Designing a minibinder for an ECF transporter ATPase

The starting design is an 85-residue minibinder modeled against the ATPase component of the energizing module of Staphylococcus aureus ECF transporters.

Target sequence: MNPDIIVVDEPTAGLDPQSKRQVMRLLKSLQTDENKTIILISHDMNEVARYADEVIVMKEGSIVSQTSPKELFKIKKKLADWHIGLPEIVQLQYDFEQKYQTKLKDIALTEEAFVSLYKEWQHEK

Starting sequence: SLYFFVIGKGKDRAEEIRKQLPRKEDRRQFTAVLRAYARALAARDGKLFDRADRLTDELVKRASPSTRRFLLRIRERARKRRREQ

Modelled complex:
Amino acid sequence: MNPDIIVVDEPTAGLDPQSKRQVMRLLKSLQTDENKTIILISHDMNEVARYADEVIVMKEGSIVSQTSPKELFKIKKKLADWHIGLPEIVQLQYDFEQKYQTKLKDIALTEEAFVSLYKEWQHEK
Amino acid sequence: SLYFFVIGKGKDRAEEIRKQLPRKEDRRQFTAVLRAYARALAARDGKLFDRADRLTDELVKRASPSTRRFLLRIRERARKRRREQ
Repeated sequence: MNPDIIVVDEPTAGLDPQSKRQVMRLLKSLQTDENKTIILISHDMNEVARYADEVIVMKEGSIVSQTSPKELFKIKKKLADWHIGLPEIVQLQYDFEQKYQTKLKDIALTEEAFVSLYKEWQHEK
Repeated sequence: SLYFFVIGKGKDRAEEIRKQLPRKEDRRQFTAVLRAYARALAARDGKLFDRADRLTDELVKRASPSTRRFLLRIRERARKRRREQ
């Protein structure tokens, strides 16, 4: 039978950057064109930030969290307890916020989103 | 710790997903075909496309109907992206 749910296990592990992008583009086209749910098993938080609609965290066989990427990356203490790192762009935003003693309106999951939040912050100063 | 994430609309599907995880062998087949076409696309290399096609043909012969359909959809998507290059 053709499943509604497609599971792929660490499909980008060990690939060069160009091949990683092609993997993610192929998976995205399957999701978009077929209206399928794709479960990606990955430890790459940059991929999670860029592509995930929801993040499910499992620990010891149990679901301990099911949230958006934005909500997940706000709970820093729990992330540390779960041994989950921050995506690079989220870390950059937190470093920016600490340096300038500010808080942007949202969590940026991409470079483009960070630039947009930064421009809004500049305009409202 | 093991991390899952979902691409698409799966808000209330976490428990169903846990019950319905495919066999590890099926996941390996999906991953192998996906990576083969991804490498071919990245390199823009017709020989790598031929290898990916042969791998897919071999796996489709042994696969369950649902796995077969998914493998063939990966090939279809890869061919579409190749035409767009």

Binder residues 2 to 7 form a strand that hydrogen-bonds with target strands on both sides, while the binder's second and fourth helices lie against a target helix. The structures are models, so every binding effect is a prediction rather than a measurement.

Each candidate is built on and compared with the running best, initially the starting design. Residues belong to the binder unless labelled as the target's.

1. Q: With L2I+F5M+A38L+F70L, is the binder predicted to become less sticky? A: Yes, far less. The complex has no reliable placement. Originally, Phe5 sits among target Leu40, Val48 and Ala52, and Ala38 against target Val23. Reshaping these nonpolar contacts may spoil the fit, but no single replacement can be blamed.

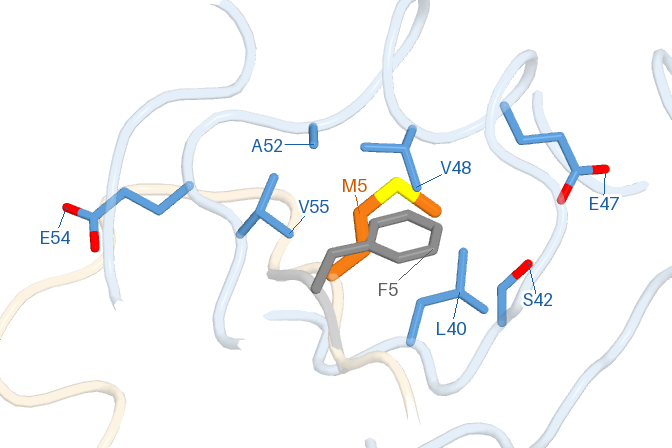
F5M near target Leu40, Val48 and Ala52, with the old side chain gray, the new one orange and target residues blue. Dashes in these pictures mark polar contacts in a single prediction; the text counts only contacts that most of the models share.

2. Q: Would Y3F+F5W+A78I be worth keeping? A: No, predicted binding declines sharply, and the model cannot settle on an arrangement. Y3F removes a hydroxyl from a residue that hydrogen-bonds to the backbone of target Trp82 and His83. Trp5 may also be too bulky for the strand's site.

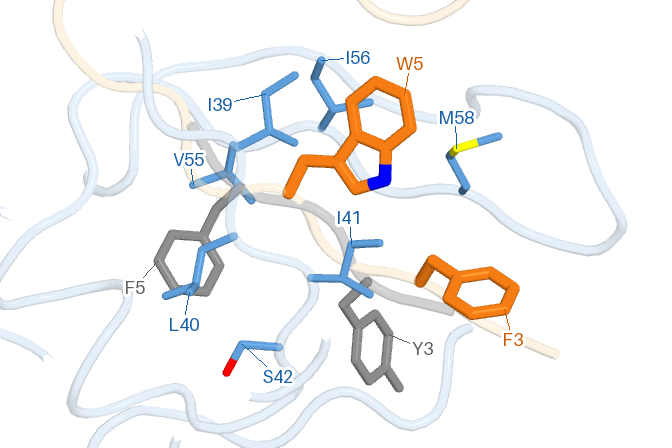
F5W and Y3F near target Leu40, Ile41 and Ser42.

3. Q: How does L2E+I7L+R73A+R81Q affect the computed favorability of binding? A: It goes up, and this becomes the running best. Leu7 keeps Ile7's contacts and adds target Leu27, Leu40 and Tyr51. Gln81 removes a positive charge beside target Arg25. Better packing and less repulsion plausibly outweigh losing Arg73's salt bridge to target Glu34.

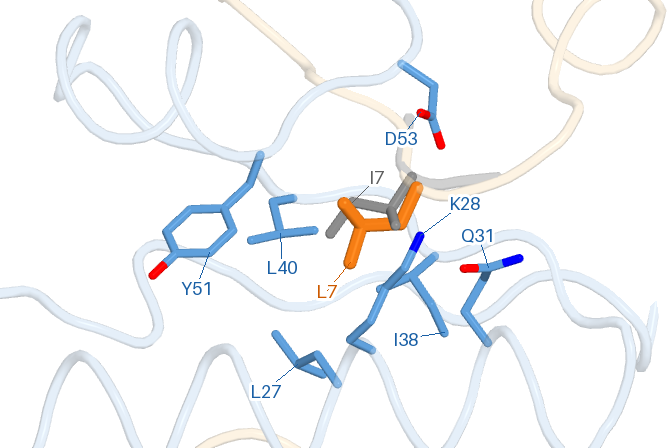
I7L near target Leu27, Leu40 and Tyr51.

4. Q: Is E2M+F70Y+A73V predicted to be the better binder? A: No, it is comparable, and is not adopted. Met2 keeps the backbone hydrogen bond to target Met58, which needs no particular side chain. Val73 gains contact with target Leu30, while Tyr70 stays against target Ile6 but loses target Pro3.

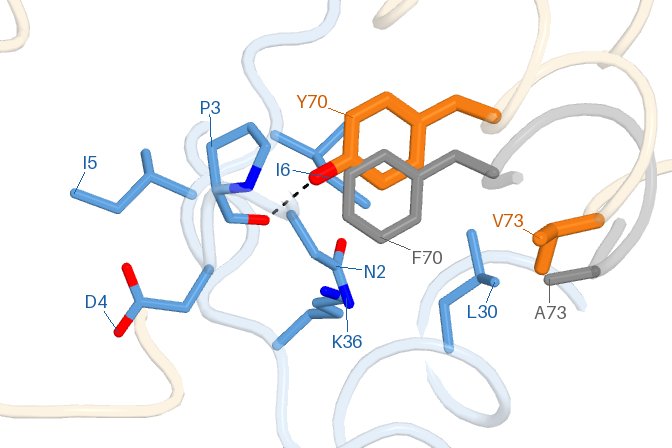
F70Y and A73V near target Ile6, Leu30 and Lys36.

5. Q: Suppose V6F+E15I+A38V+L41K were introduced. What would happen to binding? A: It is predicted to weaken greatly, with no dependable docking. Val6 lies against target Glu54 and Ile56, and Ala38 against target Val23, where larger groups may crowd. Lys41 also puts a charge where leucine covers target Leu26.

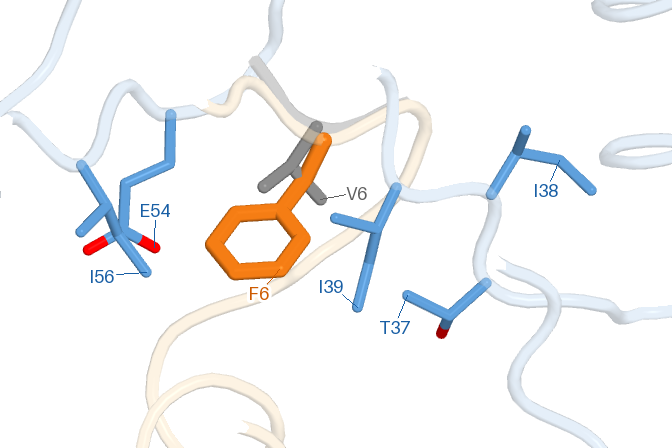
V6F near target Ile39, Glu54 and Ile56.

6. Q: Does R35E+F70L+R77Y help or hurt? A: It hurts predicted binding badly. Glu35 loses arginine's hydrogen bonds to the backbone of target Pro11 and Ala13, and cannot donate any to carbonyl oxygens. Leu70 touches less of the target, and Tyr77 trades salt bridges with target Asp33 and Glu34 for a hydrogen bond to the latter.

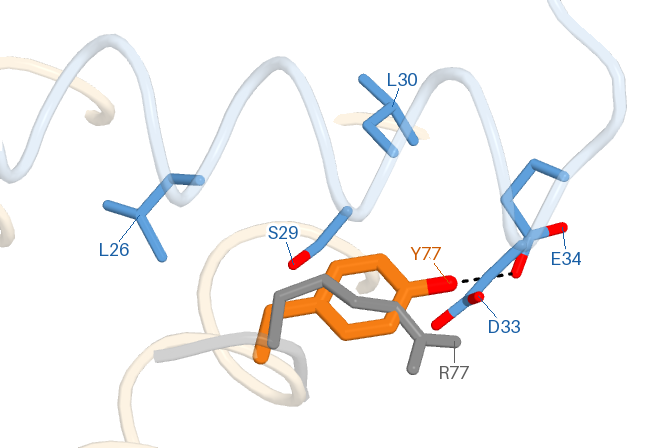
R77Y near target Leu30, Asp33 and Glu34.

7. Q: Does E15L+E16Q+R77K make the modeled binder less sticky? A: No, it is about equally sticky, and the running best stands. Lys77 preserves both of arginine's salt bridges. Position 15 scarcely reaches the target, and Gln16 loses a hydrogen bond to target Asn2 at little apparent cost.

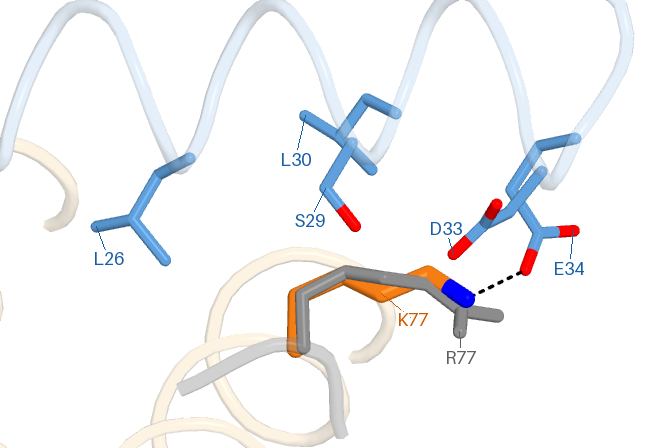
R77K near target Ser29, Asp33 and Glu34.

8. Q: Would F30S+I74L+R77E be worth keeping? A: Yes, predicted binding improves, making this the running best. Leu74 rests on target Leu30, which isoleucine only grazes, and position 30 remains marginal. Glu77 gives up the salt bridges and sits near the like-charged target Asp33, but hydrogen-bonds to target Ser29 and reaches target Leu26. These new contacts may compensate, though the credit cannot be divided.

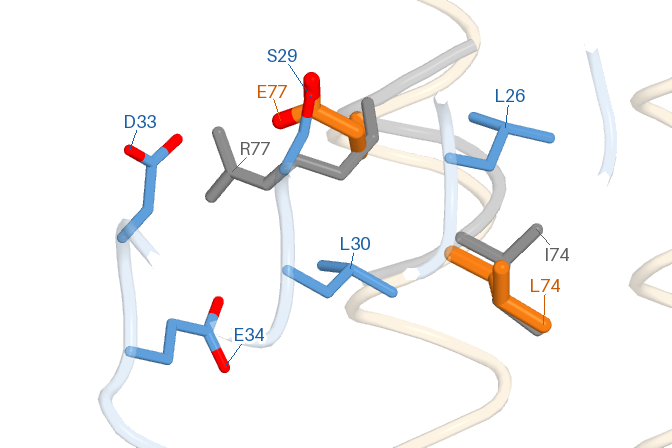
R77E and I74L near target Leu26, Ser29 and Leu30.

9. Q: How does E2N+F4G+R35K affect the computed favorability of binding? A: It is essentially unaffected, so nothing carries forward. Gly4 loses the ring's contacts with target Ile39, Ile41, Ile56 and Met58, yet Gly4 and Asn2 both keep their backbone hydrogen bonds, which may matter more. Lys35 still bonds to the backbone of target Ala13.

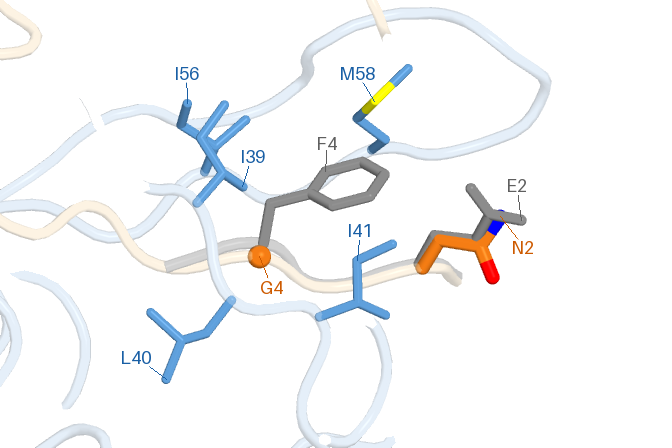
F4G and E2N near target Ile41, Ile56 and Met58.

10. Q: Is V6K+G10H+L34V predicted to be the better binder? A: No, it is comparable, and is set aside. Lys6 retains the strand pairing and adds a salt bridge to target Glu54, while His10 loses a backbone bond to target Gln66. The smaller Val34 still meets target Val23, Leu26 and Leu27.

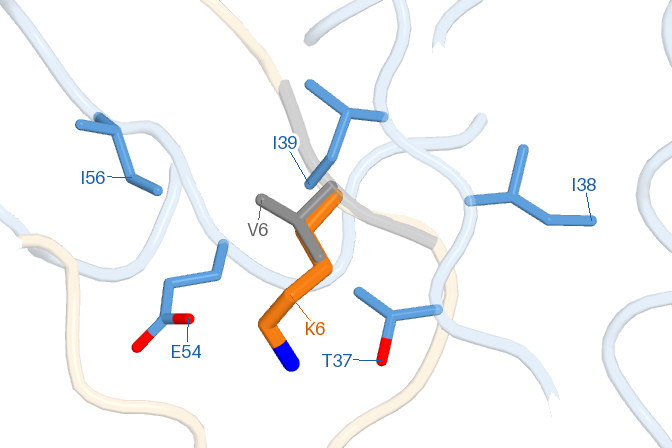
V6K near target Thr37, Ile39 and Glu54.

11. Q: Suppose E2Q+F5W+L21H+L34W were introduced. What would happen to binding? A: It is expected to weaken drastically, and no trustworthy complex emerges. Phe5 and Leu34 each contact several nonpolar target side chains, where tryptophan may not fit. All three candidates changing Phe5 so far lose their placement, though each carries other replacements.

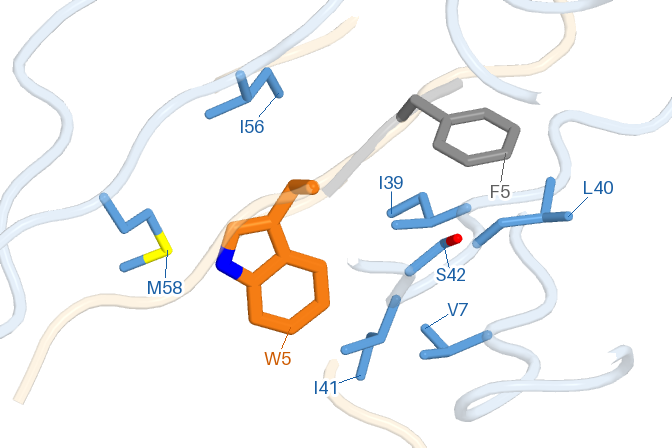
F5W near target Leu40, Ile41 and Ser42.

12. Q: Does A38L+L41K+A42D+F70Y help or hurt? A: It hurts predicted binding severely. Lys41 loses leucine's hold on target Gln22 and Leu26. Leu38 loses target Gln22, and Asp42 bonds to that residue but leaves target Gln18 and Ser19. Since F70Y is tolerated in candidate 4, disruption along the second helix seems the likelier cause.

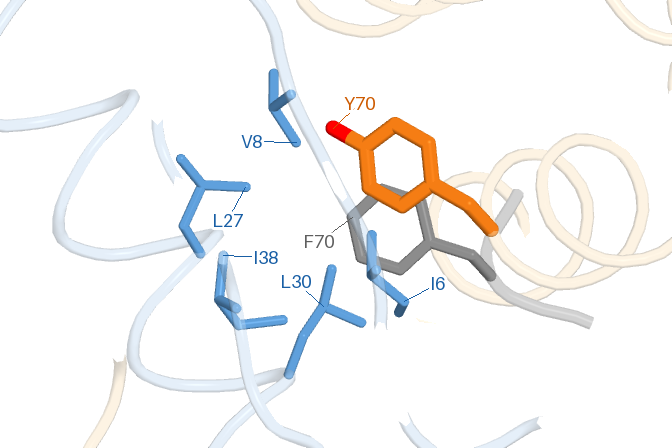
F70Y near target Ile6, Val8 and Leu30.

13. Q: With L7K+A14K+I17D+A73D, is the binder predicted to become less sticky? A: No, it is about as sticky, and the running best stays. Lys7 abandons leucine's nonpolar site for target Thr37, Asp17 loses target Ile39, and Asp73 pairs with target Lys36. The strand's contacts shift, with Phe4 reaching target His43 and Met45. These changes do not readily explain the even result.

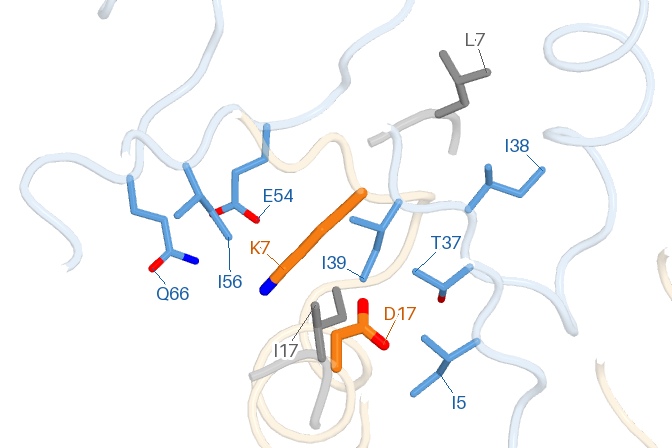
L7K and I17D near target Ile5, Thr37 and Ile39, with the old binder laid onto the new pose.

14. Q: Would F4L+R18K+R35K be worth keeping? A: Not especially; predicted binding barely changes, so it is dropped. Leu4 only brushes the target, again suggesting that the ring is dispensable. Lys18 keeps target Ile63 but loses target Met58 and Gly61. Lys35 again bonds to the backbone of target Ala13.

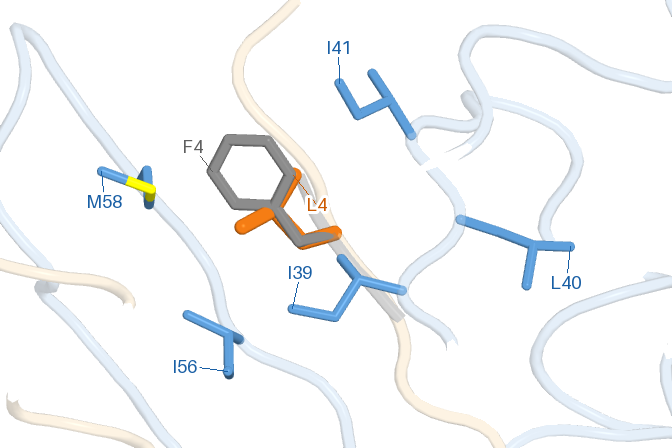
F4L near target Ile39, Ile41 and Ile56.

15. Q: How does R35F+A42L+L74F affect the computed favorability of binding? A: It falls steeply, although Phe74 adds contacts with target Ile6 and Val8. Phe35 touches target Leu15 but cannot replace arginine's hydrogen bonds. Leu42 moves from target Ser19 toward Gln22, perhaps because it needs more room than alanine.

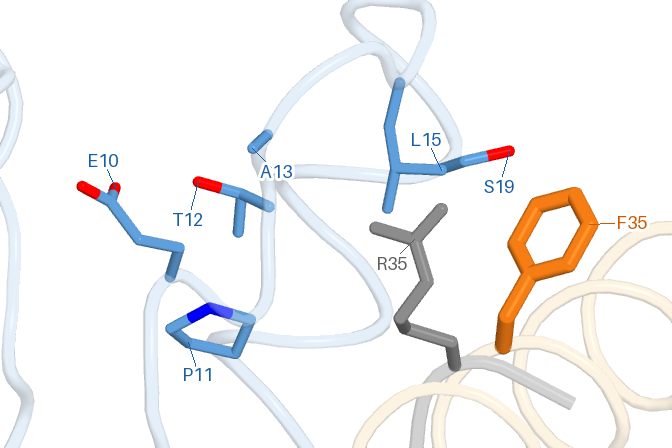
R35F near target Pro11, Ala13 and Leu15.

16. Q: Is R27M+R35F+R39L+A42Y predicted to be the better binder? A: No, it is far worse. Met27 adds contact with target Asp9, but Phe35 again forfeits the hydrogen bonds, Leu39 loses target Leu15, and Tyr42 loses target Ser19. The target loop around Pro11 and Ala13 seems to need a hydrogen-bond donor.

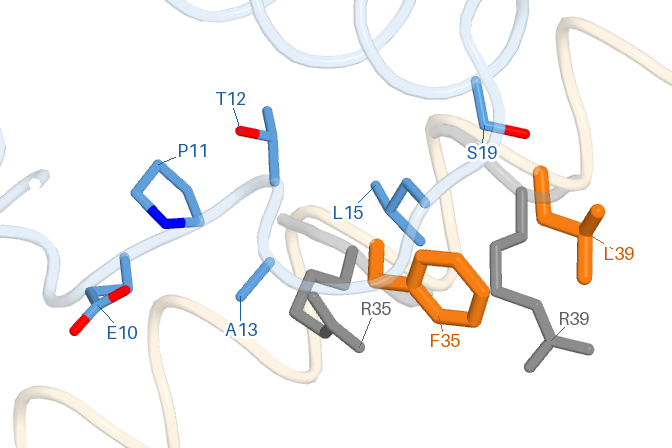
R35F and R39L near target Pro11, Ala13 and Leu15.

17. Q: Suppose G10T+L34W+E84Y were introduced. What would happen to binding? A: It is predicted to weaken greatly, leaving the placement uncertain. Tyr84 cannot keep glutamate's salt bridge with target Arg25. Position 10 tolerates histidine, whereas both Trp34 candidates fare poorly, which hints at crowding against the target helix.

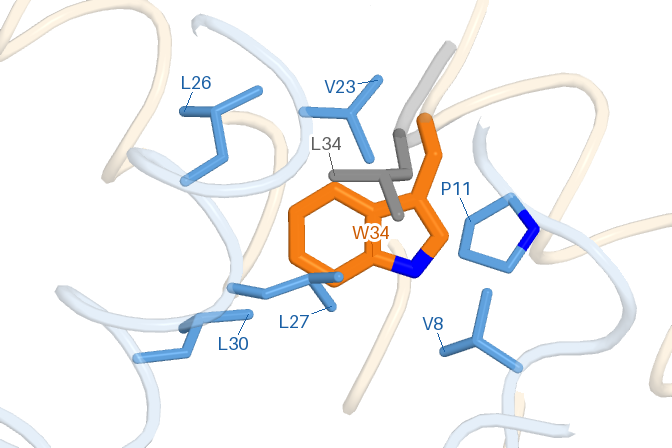
L34W near target Val23, Leu26 and Leu27.

The overall best is candidate 8, carrying L2E+I7L+F30S+R73A+I74L+R77E+R81Q. Its interface is modeled with confidence, and its predicted binding is far better than the starting design's.

Final sequence: SEYFFVLGKGKDRAEEIRKQLPRKEDRRQSTAVLRAYARALAARDGKLFDRADRLTDELVKRASPSTRRFLLALREEARKQRREQ

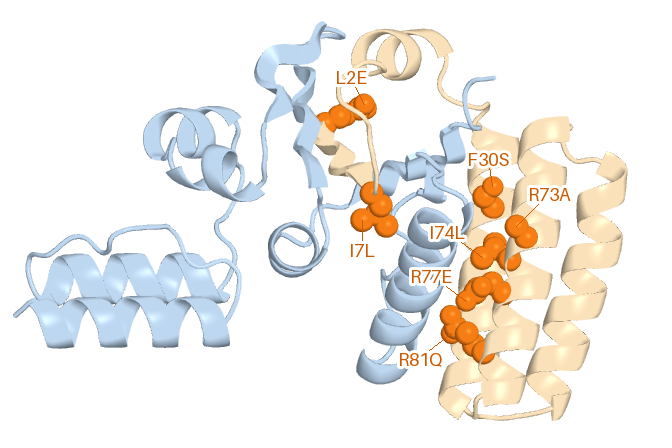
The whole final complex, with the target pale blue, the binder pale orange and side chains that differ from the start as orange spheres.

What does this target want? Because replacements always come in groups, each preference is an inference. The predictions favor a backbone-paired binder strand with Phe5 against target Leu40, Val48 and Ala52. Positions 2 and 4 accept varied side chains, and position 6 accepts valine or lysine.

On the second helix, they favor a modest aliphatic residue at 34, alanines at 38 and 42, and Leu41, all facing the target helix. Position 35 suits arginine or lysine, which can donate hydrogen bonds to the target loop.

Leu7, Leu74, Glu77 and a neutral Gln81 beside target Arg25 accompany the predicted gains, although Leu7 appears replaceable. The predictions argue against tryptophan at 5 or 34, larger residues at 38 or 42, lysine at 41, and glutamate or phenylalanine at 35.